Researcher: The target is 50S ribosomal protein L25 from Buchnera aphidicola: MIIIYGEERIHTGKSASRRLRKNNNQIPSIIYGPKKPILHISLDHNTVFHLQQNNNFNNCLLTIKIAHKSYVVSVHAVQRHCFKKKILHIDFLYQ

The starting binder is a nanobody, numbered sequentially like the target: DVQLQASGGGSVQAGGSLRLSCVASQNLGSDIPMGWYRQVPGSQRERVALIQDDEIVYAGSVEGRFTISRDNAKNSIYLQMNNLKPEDSAVYYCRADDSKTYWGQGTQVTVSS

The two are predicted to dock like this:
Amino acid sequence: MIIIYGEERIHTGKSASRRLRKNNNQIPSIIYGPKKPILHISLDHNTVFHLQQNNNFNNCLLTIKIAHKSYVVSVHAVQRHCFKKKILHIDFLYQ
Amino acid sequence: DVQLQASGGGSVQAGGSLRLSCVASQNLGSDIPMGWYRQVPGSQRERVALIQDDEIVYAGSVEGRFTISRDNAKNSIYLQMNNLKPEDSAVYYCRADDSKTYWGQGTQVTVSS
């Protein structure tokens, strides 16, 4: 089971997402699924990038820990930069 | 099982508008996420817009230009696409994430310069 630590986002949207990626090297992400609210989070880019290269990240269950809460999720969609080795956004599905 | 029927694609000049429709074969409830995805040949599908209850999420590349909406009485979601660009050309699919993931068959959008 892969465990990733993240933080809940207060500010979302295009401008905030650009600042997260540029200034904090974070990936803006969301968790959604049937009958559960959408959760807006941020993840460390280097941590996720290395997991994708060294593990079957896109095809397995993950645990995302945010403060004292844990969410079991799977990767649902990934948006990548077309030229850079950079992950722009990840959609996760609650499990 | 749920069937999703997407329509409304077509050809348009850059700067133009299109409206996509997706009809579900049954009522899914507003708490079931539904959305629009697009795919260019040779690439993975990317999420364009998602709606669940009263919350909406857009891809950064379309924010401010595209609007997703849901009409629960008609079991439908829509995508209003304004100020279209050639890079918006793709097959657009609707998706619903209920007990299973259901995909529509897609509708082609072609934007010429």
């Amino acid at each position: 089971m892969i465990i990733i630590y993240g933080e809940e986002r207060i500010h979302t949207g295009k401008s905030a997402s650009r600042r997260l990626r540029k200034n904090n090297n974070q990936i803006p992400s969301i968790i959604y699924g049937p009958k559960k609210p959408i959760l807006h989070i941020s993840l460390d880019h280097n941590t996720v990038f290395h997991l994708q290269q060294n593990n079957n990240f896109n095809n397995c269950l993950l645990t995302i820990k945010i403060a004292h809460k844990s969410y079991v999720v799977s990767v649902h969609a990934v948006q990548r930069h077309c030229f850079k080795k950079k992950i722009l956004h990840i959609d996760f599905l609650y499990q | 099982d749920v069937q999703l029927q997407a329509s409304g694609g077509g050809s348009v000049q850059a700067g133009g508008s299109l409206r996509l429709s997706c009809v579900a074969s049954q009522n899914l409830g507003s708490d079931i996420p539904m959305g629009w995805y697009r795919q260019v040949p040779g690439s993975q599908r990317e999420r364009v817009a998602l709606i669940q209850d009263d919350e909406i999420v857009y891809a950064g590349s379309v924010e401010g230009r595209f609007t997703i909406s849901r009409d629960n009485a008609k079991n439908s979601i829509y995508l209003q696409m304004n100020n279209l660009k050639p890079e918006d050309s793709a097959v657009y699919y609707c998706r619903a994430d209920d007990s299973k993931t259901y995909w529509g068959q897609g509708t082609q959008v072609t934007v010429s310069s």

Where do they meet?

Modeller: On the target's strands and an adjoining loop, G33 to I38. The binder's CDR1 lies along that loop, CDR2 reaches from it to target I30, Y32 and H40, and CDR3 meets target H76 and L93. In the framework, binder R47 forms a salt bridge with target D91. Every structure here is computed, so every effect on binding is a prediction.

Researcher: With that as the working design, what does D97M do?

Modeller: It scores below the start. Binder D97, in CDR3, hydrogen-bonds to target H76 and rests against L93. Methionine is longer and a poor hydrogen-bond partner, which may explain why the mutant cannot be placed reliably.

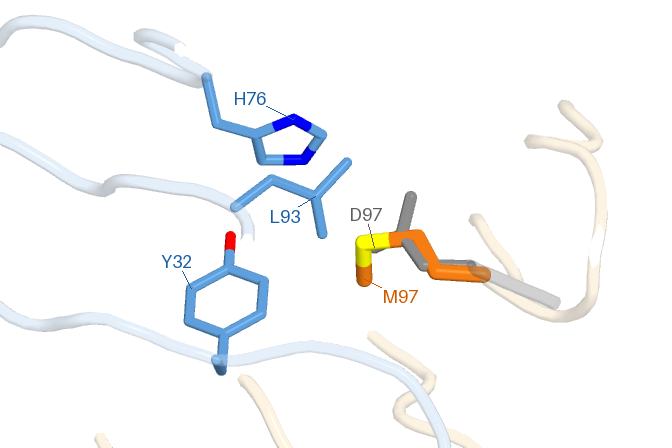
D97M near target Y32, H76 and L93, with the old side chain gray, the new one orange and target residues blue. Only one of the repeated predictions is pictured each time, with dashes for its possible hydrogen bonds; the description keeps to bonds found in a majority of the models.

Researcher: And D31V+P33G+L50P+D97N?

Modeller: The modelled interaction gets much weaker, and the pose becomes uncertain. In the working design, binder D31 lies against target K35 with a hydrogen bond between their backbones, while binder P33 and L50 both press on target Y32. Stripping that ring of its partners could be costly, but no single substitution can be blamed.

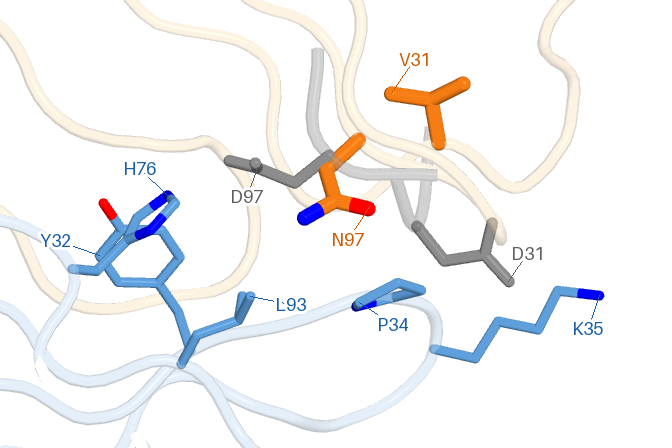
D97N and D31V overlaid on the earlier pose, near target K35, H76 and L93.

Researcher: What about Q52S?

Modeller: It scores far below the working design. Binder Q52, in CDR2, hydrogen-bonds to the backbone of target G33 and K36 and leans on I38. Serine is polar but probably too short to do the same, and no dependable pose emerges.

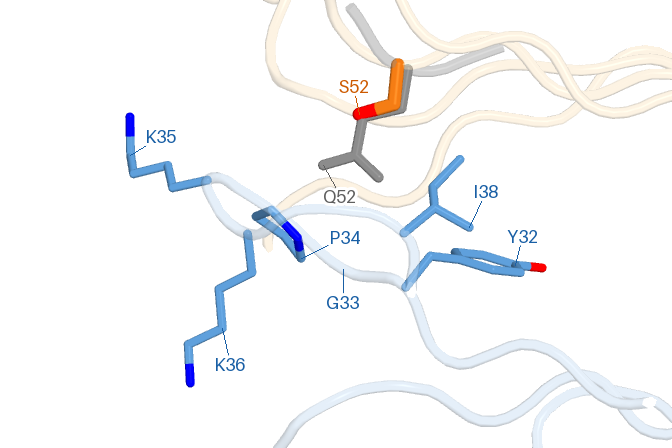
Q52S beside the target loop from G33 to I38.

Researcher: How does P33G fare alone?

Modeller: The modelled interaction weakens sharply. The binder's proline sits against target Y32 and G33, and its ring also restrains CDR1. Glycine gives up both the contact surface and the stiffness, a plausible reason why its placement is in doubt.

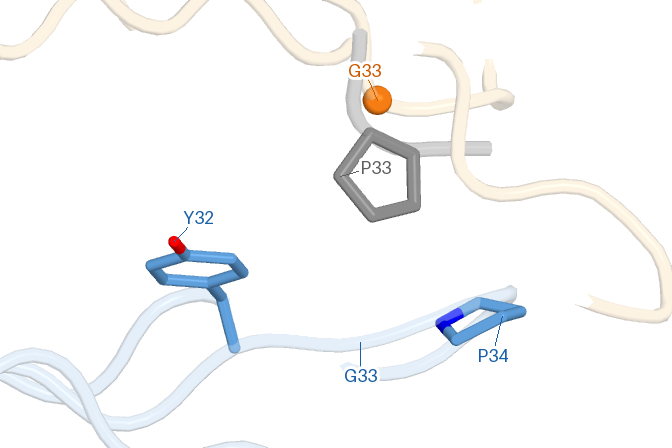
P33G with target Y32, G33 and P34.

Researcher: What happens with D31W+P33Y+L50F+D98N?

Modeller: That mutant scores far below the working design and has no trustworthy pose. Aromatic rings replace smaller binder residues that already touch target Y32, G33 and K35, so crowding is possible. Binder D98 only grazes target P34, though its share cannot be separated out.

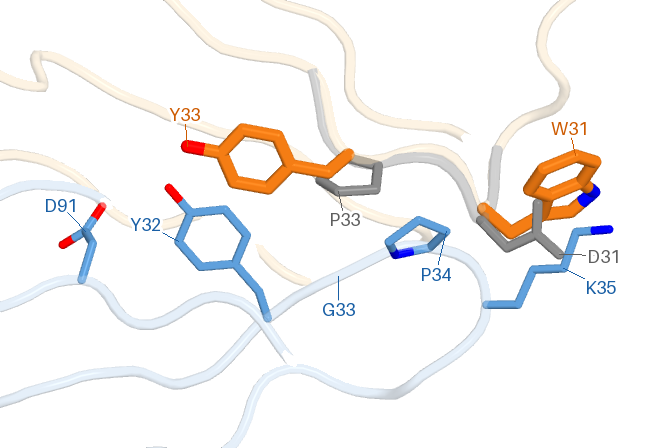
D31W and P33Y overlaid on the earlier pose, near target Y32, G33, P34 and K35.

Researcher: And I32V+Q52A+S99G+T101S?

Modeller: A much weaker modelled interaction, with the placement unresolved. Every side chain shrinks. Binder I32 rests on target P34, whereas S99 and T101 in CDR3 have little or no contact. Alanine cannot make the hydrogen bonds of binder Q52, making it a suspect, though an unproven one.

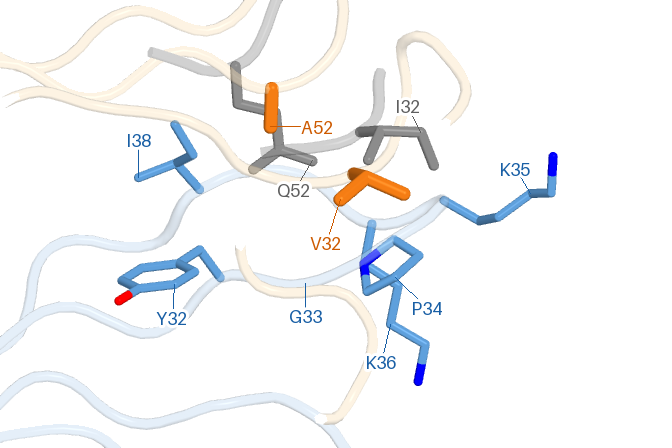
Q52A and I32V beside target G33, P34, K36 and I38.

Researcher: What does Q52L give?

Modeller: It scores well below the working design. Leucine is close to glutamine in size but has no amide to offer the target backbone at G33 and K36. No reliable pose results, so bulk alone seems insufficient here.

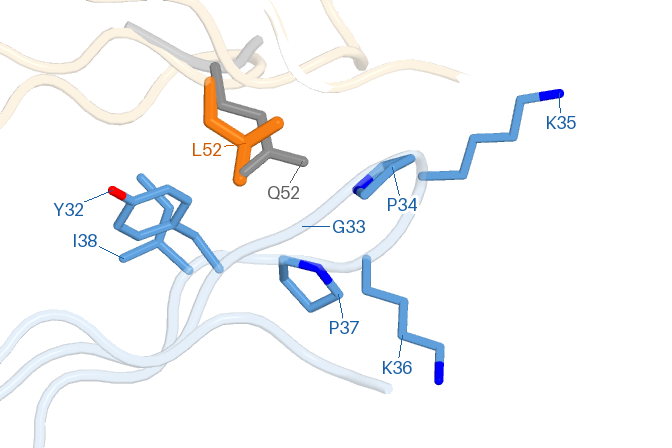
Q52L overlaid on the earlier pose, beside target G33, K36 and I38.

Researcher: How about E55N?

Modeller: The modelled interaction gets weaker. Binder E55, in CDR2, lies across target I38 and hydrogen-bonds to H40. Asparagine is shorter and uncharged, and either difference could matter. The pose is too uncertain to say which.

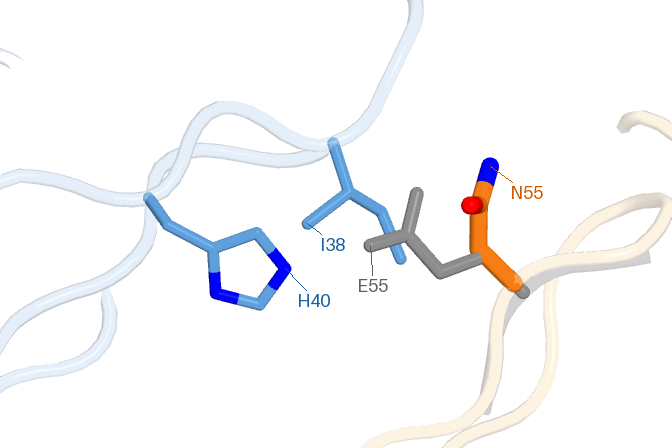
E55N with target I38 and H40.

Researcher: And A59I?

Modeller: It scores above the start and becomes the working design. Binder A59, at the end of CDR2, has no consistent contact, whereas isoleucine reaches target Q79 and sits against it. That added surface seems to outweigh the loss of a hydrogen bond between binder R47 and target H89.

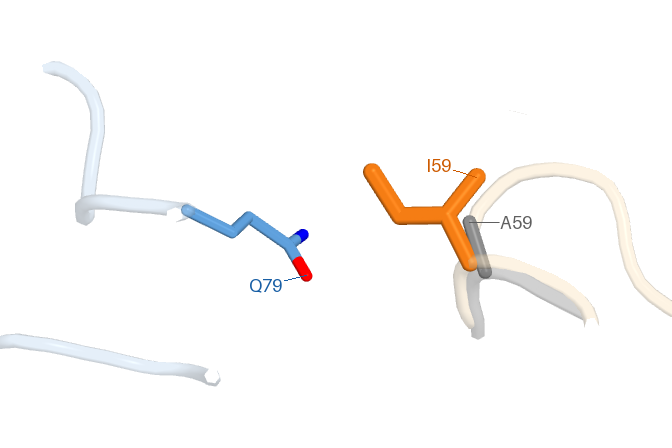
A59I with target Q79.

Researcher: What does Q52L do with I59 in place?

Modeller: Again the modelled interaction is far weaker, and the binder's position is doubtful. The new contact with target Q79 apparently cannot make up for exchanging an amide bonded to the loop backbone for leucine.

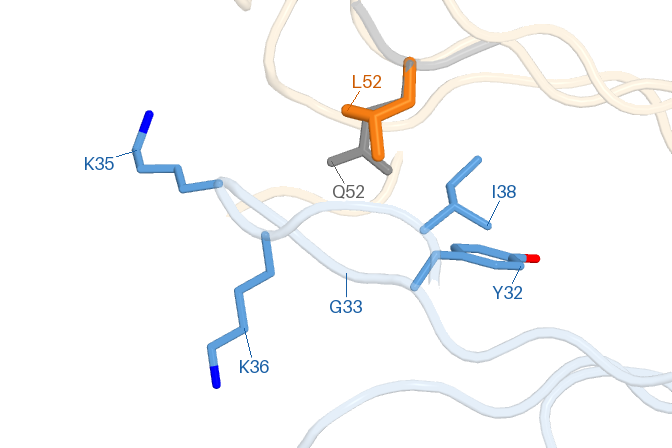
Q52L near target G33, K36 and I38.

Researcher: What about I32T+P33Q+Q52R+R95S?

Modeller: It scores far below the working design, without a credible pose. Binder I32 and P33 trade nonpolar contacts for polar groups, and R52 brings positive charge toward a loop bearing target K35 and K36. Binder R95, in CDR3, lies against target H76 and hydrogen-bonds to it, which serine may be too short to do. Any of these could contribute.

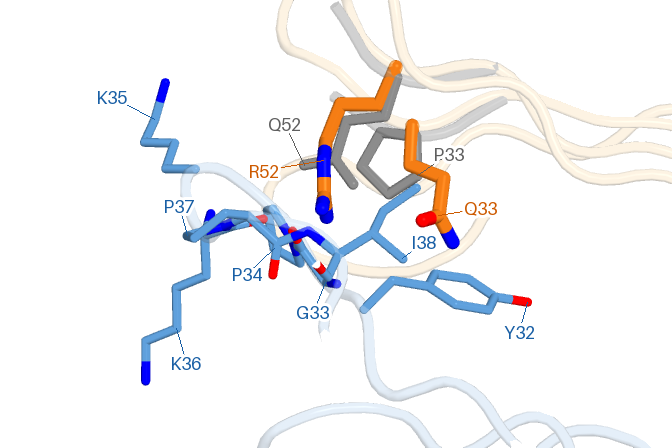
Q52R and P33Q overlaid on the earlier pose, along target residues Y32 to I38.

Researcher: And T101S by itself?

Modeller: It scores about level with the working design, so it is not kept. Threonine and serine at this CDR3 position both just brush target H76, and removing the methyl group changes little that is visible.

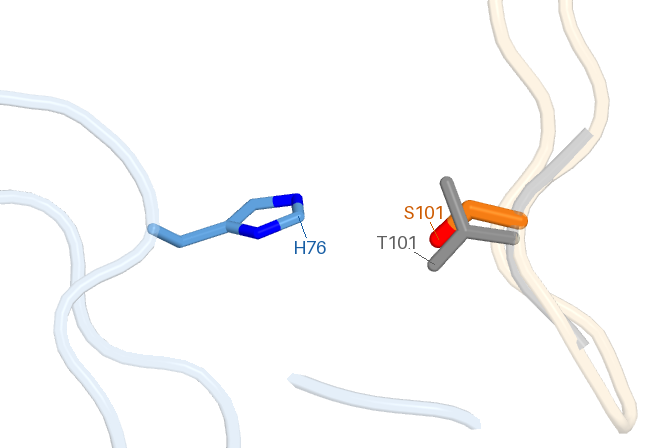
T101S with target H76.

Researcher: What comes of P33Y+L50M+E55G+D97Y?

Modeller: The modelled interaction weakens greatly and no pose is convincing. Tyrosines replace compact binder residues beside target Y32 and H76, L50 becomes more flexible, and glycine removes the side chain that spans target I38 and H40. Both crowding and lost contact are plausible.

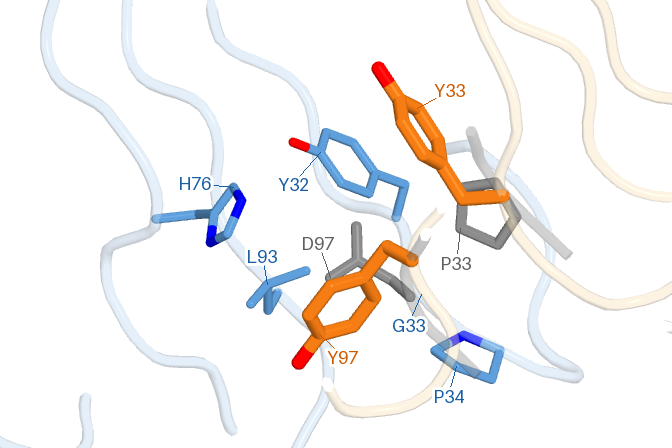
D97Y and P33Y near target Y32, G33, H76 and L93.

Researcher: And D31N+P33K+R95M+D97T?

Modeller: This one scores far below the working design, with its placement unsettled. In the working design, binder D31 also forms a salt bridge with target K35, which asparagine cannot. Lysine puts a positive charge near that same loop, and methionine lacks the groups with which binder R95 bonds to target H76. The effect of D97T is hidden among these.

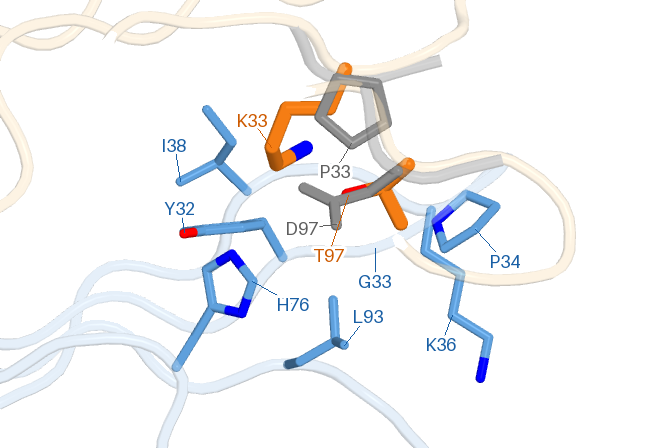
P33K and D97T near target Y32, G33, H76 and L93.

Researcher: How does P33I+L50F+V57I+D97S do?

Modeller: The modelled interaction is much weaker, and the pose is unreliable. Binder positions 33 and 50, against target Y32, and 57, against target I30, stay nonpolar but grow, while 97 shrinks. These contacts may depend on shape as well as hydrophobicity, although the substitutions are not separated.

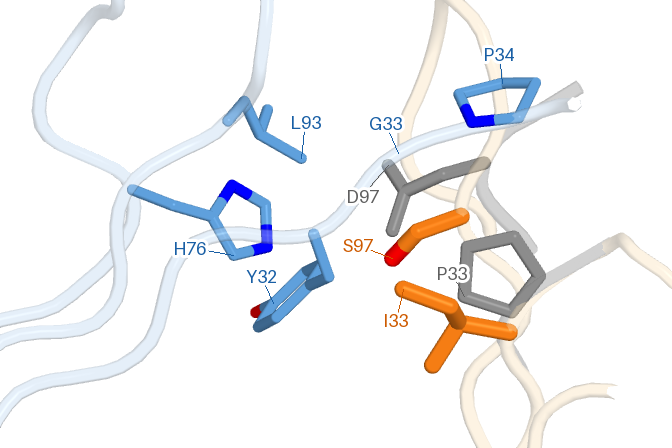
P33I and D97S with target Y32, G33, H76 and L93.

Researcher: What about Q52V?

Modeller: It scores far below the working design. Valine's side chain cannot hydrogen-bond to the backbone of target G33 or K36, and nothing evidently compensates in this mutant, whose pose remains uncertain.

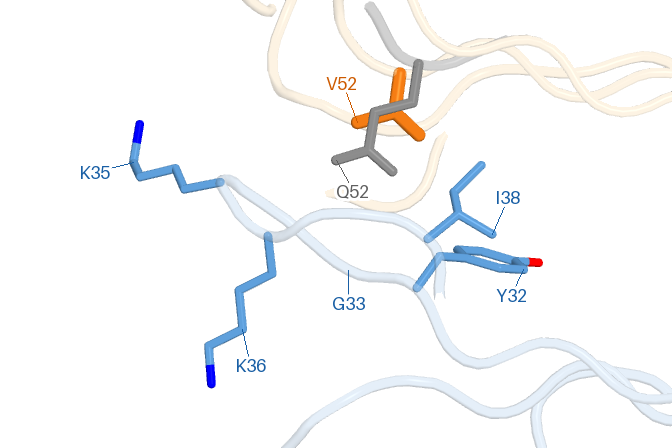
Q52V near target G33, K36 and I38.

Researcher: And Q52V+D53N+D97T+S99T?

Modeller: The modelled interaction gets stronger, and all four substitutions enter the working design. Binder V52 gives up glutamine's hydrogen bonds and only skims target K36. Binder T97 keeps aspartate's hydrogen bond to target H76 and its contact with L93, while positions 53 and 99 have no lasting contact before or after. Binder Y37 also loses a hydrogen bond to target Y32.

The contacts don't explain the gain. Removing two negative charges or reshaping the binder's loops might help, but that is conjecture. Since Q52V alone scores far lower, its effect evidently depends on the accompanying substitutions.

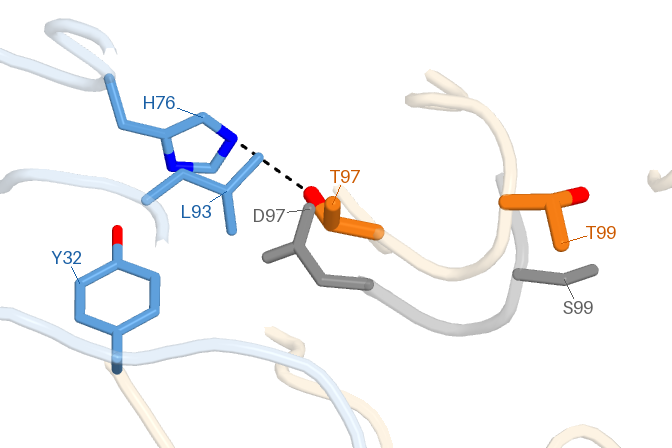
D97T and S99T with target Y32, H76 and L93.

Researcher: What does T101S do in this background?

Modeller: It scores far above the working design and is carried forward. Binder S101 still only brushes target H76, as threonine does, so direct contact cannot account for it. The same substitution is neutral in the earlier background, which suggests an indirect effect, perhaps on how the altered CDR3 sits.

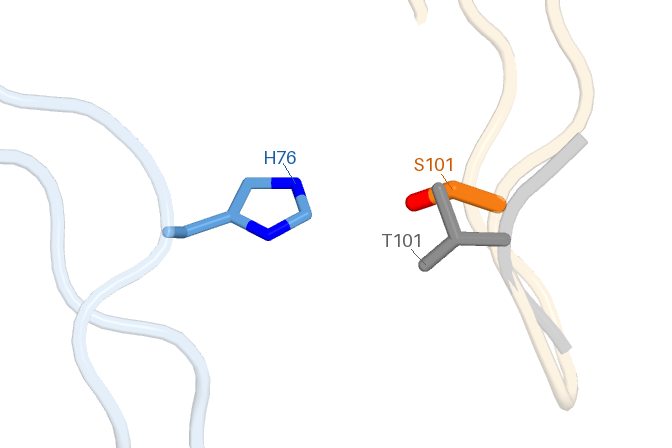
T101S beside target H76.

Researcher: And the reversion T97D?

Modeller: The modelled interaction gets weaker, so T97 stays. Both residues hydrogen-bond to target H76 and touch L93, but threonine also nestles against H76. With aspartate, that contact goes, as does a hydrogen bond from binder R95 to the backbone of target H76. Threonine's small, branched side chain seems the better fit in this background.

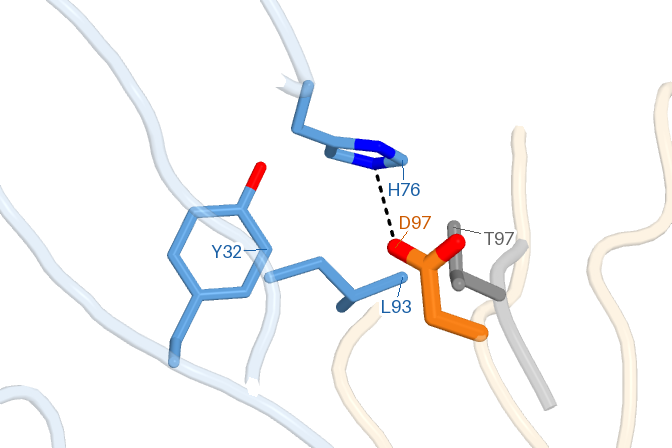
T97D with target Y32, H76 and L93.

Researcher: Which design is best overall?

Modeller: The one carrying Q52V+D53N+A59I+D97T+S99T+T101S. It scores far above the start, and its interface is predicted with confidence.

Its sequence is: DVQLQASGGGSVQAGGSLRLSCVASQNLGSDIPMGWYRQVPGSQRERVALIVNDEIVYIGSVEGRFTISRDNAKNSIYLQMNNLKPEDSAVYYCRATDTKSYWGQGTQVTVSS

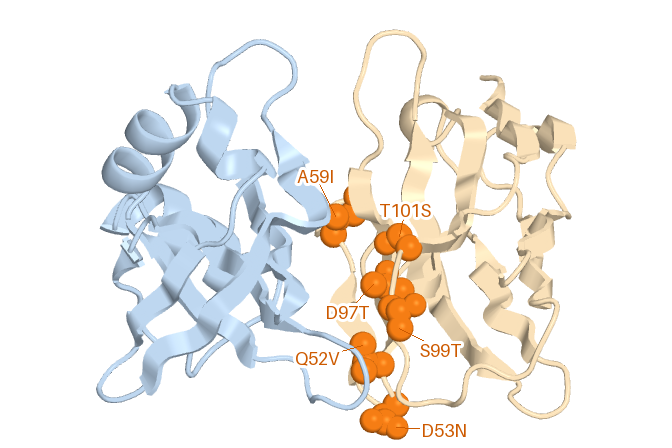
The final complex, with the target pale blue, the binder pale orange and side chains that differ from the start as orange spheres.

Researcher: So what does this target want from a binder?

Modeller: The predictions favor close-fitting nonpolar contacts on the strands and loop, with polar partners for H76 and D91. Binder P33 and L50 cover target Y32, binder I32 meets target P34, and binder D31 bonds to the backbone of target K35. Binder V57 rests on target I30, and isoleucine at binder 59 is long enough to reach target Q79. Binder R47 supplies the positive charge for target D91.

Target H76 is held by binder R95 and T97, with position 97 favoring a compact hydrogen-bonding side chain that also touches target L93. Binder E55 lies on target I38 and, in the final design, bonds to its backbone. Position 52 depends on context: glutamine is preferred to every lone replacement tried, yet valine sits against target I38 in the final design, alongside N53, T97 and T99. Serine at binder 101 helps only in that later background.

The predictions argue against glycine at binder 33, asparagine at 55, methionine at 97, and replacing Q52 on its own. Larger side chains around target Y32 are also disfavored, though that evidence comes only from combined substitutions.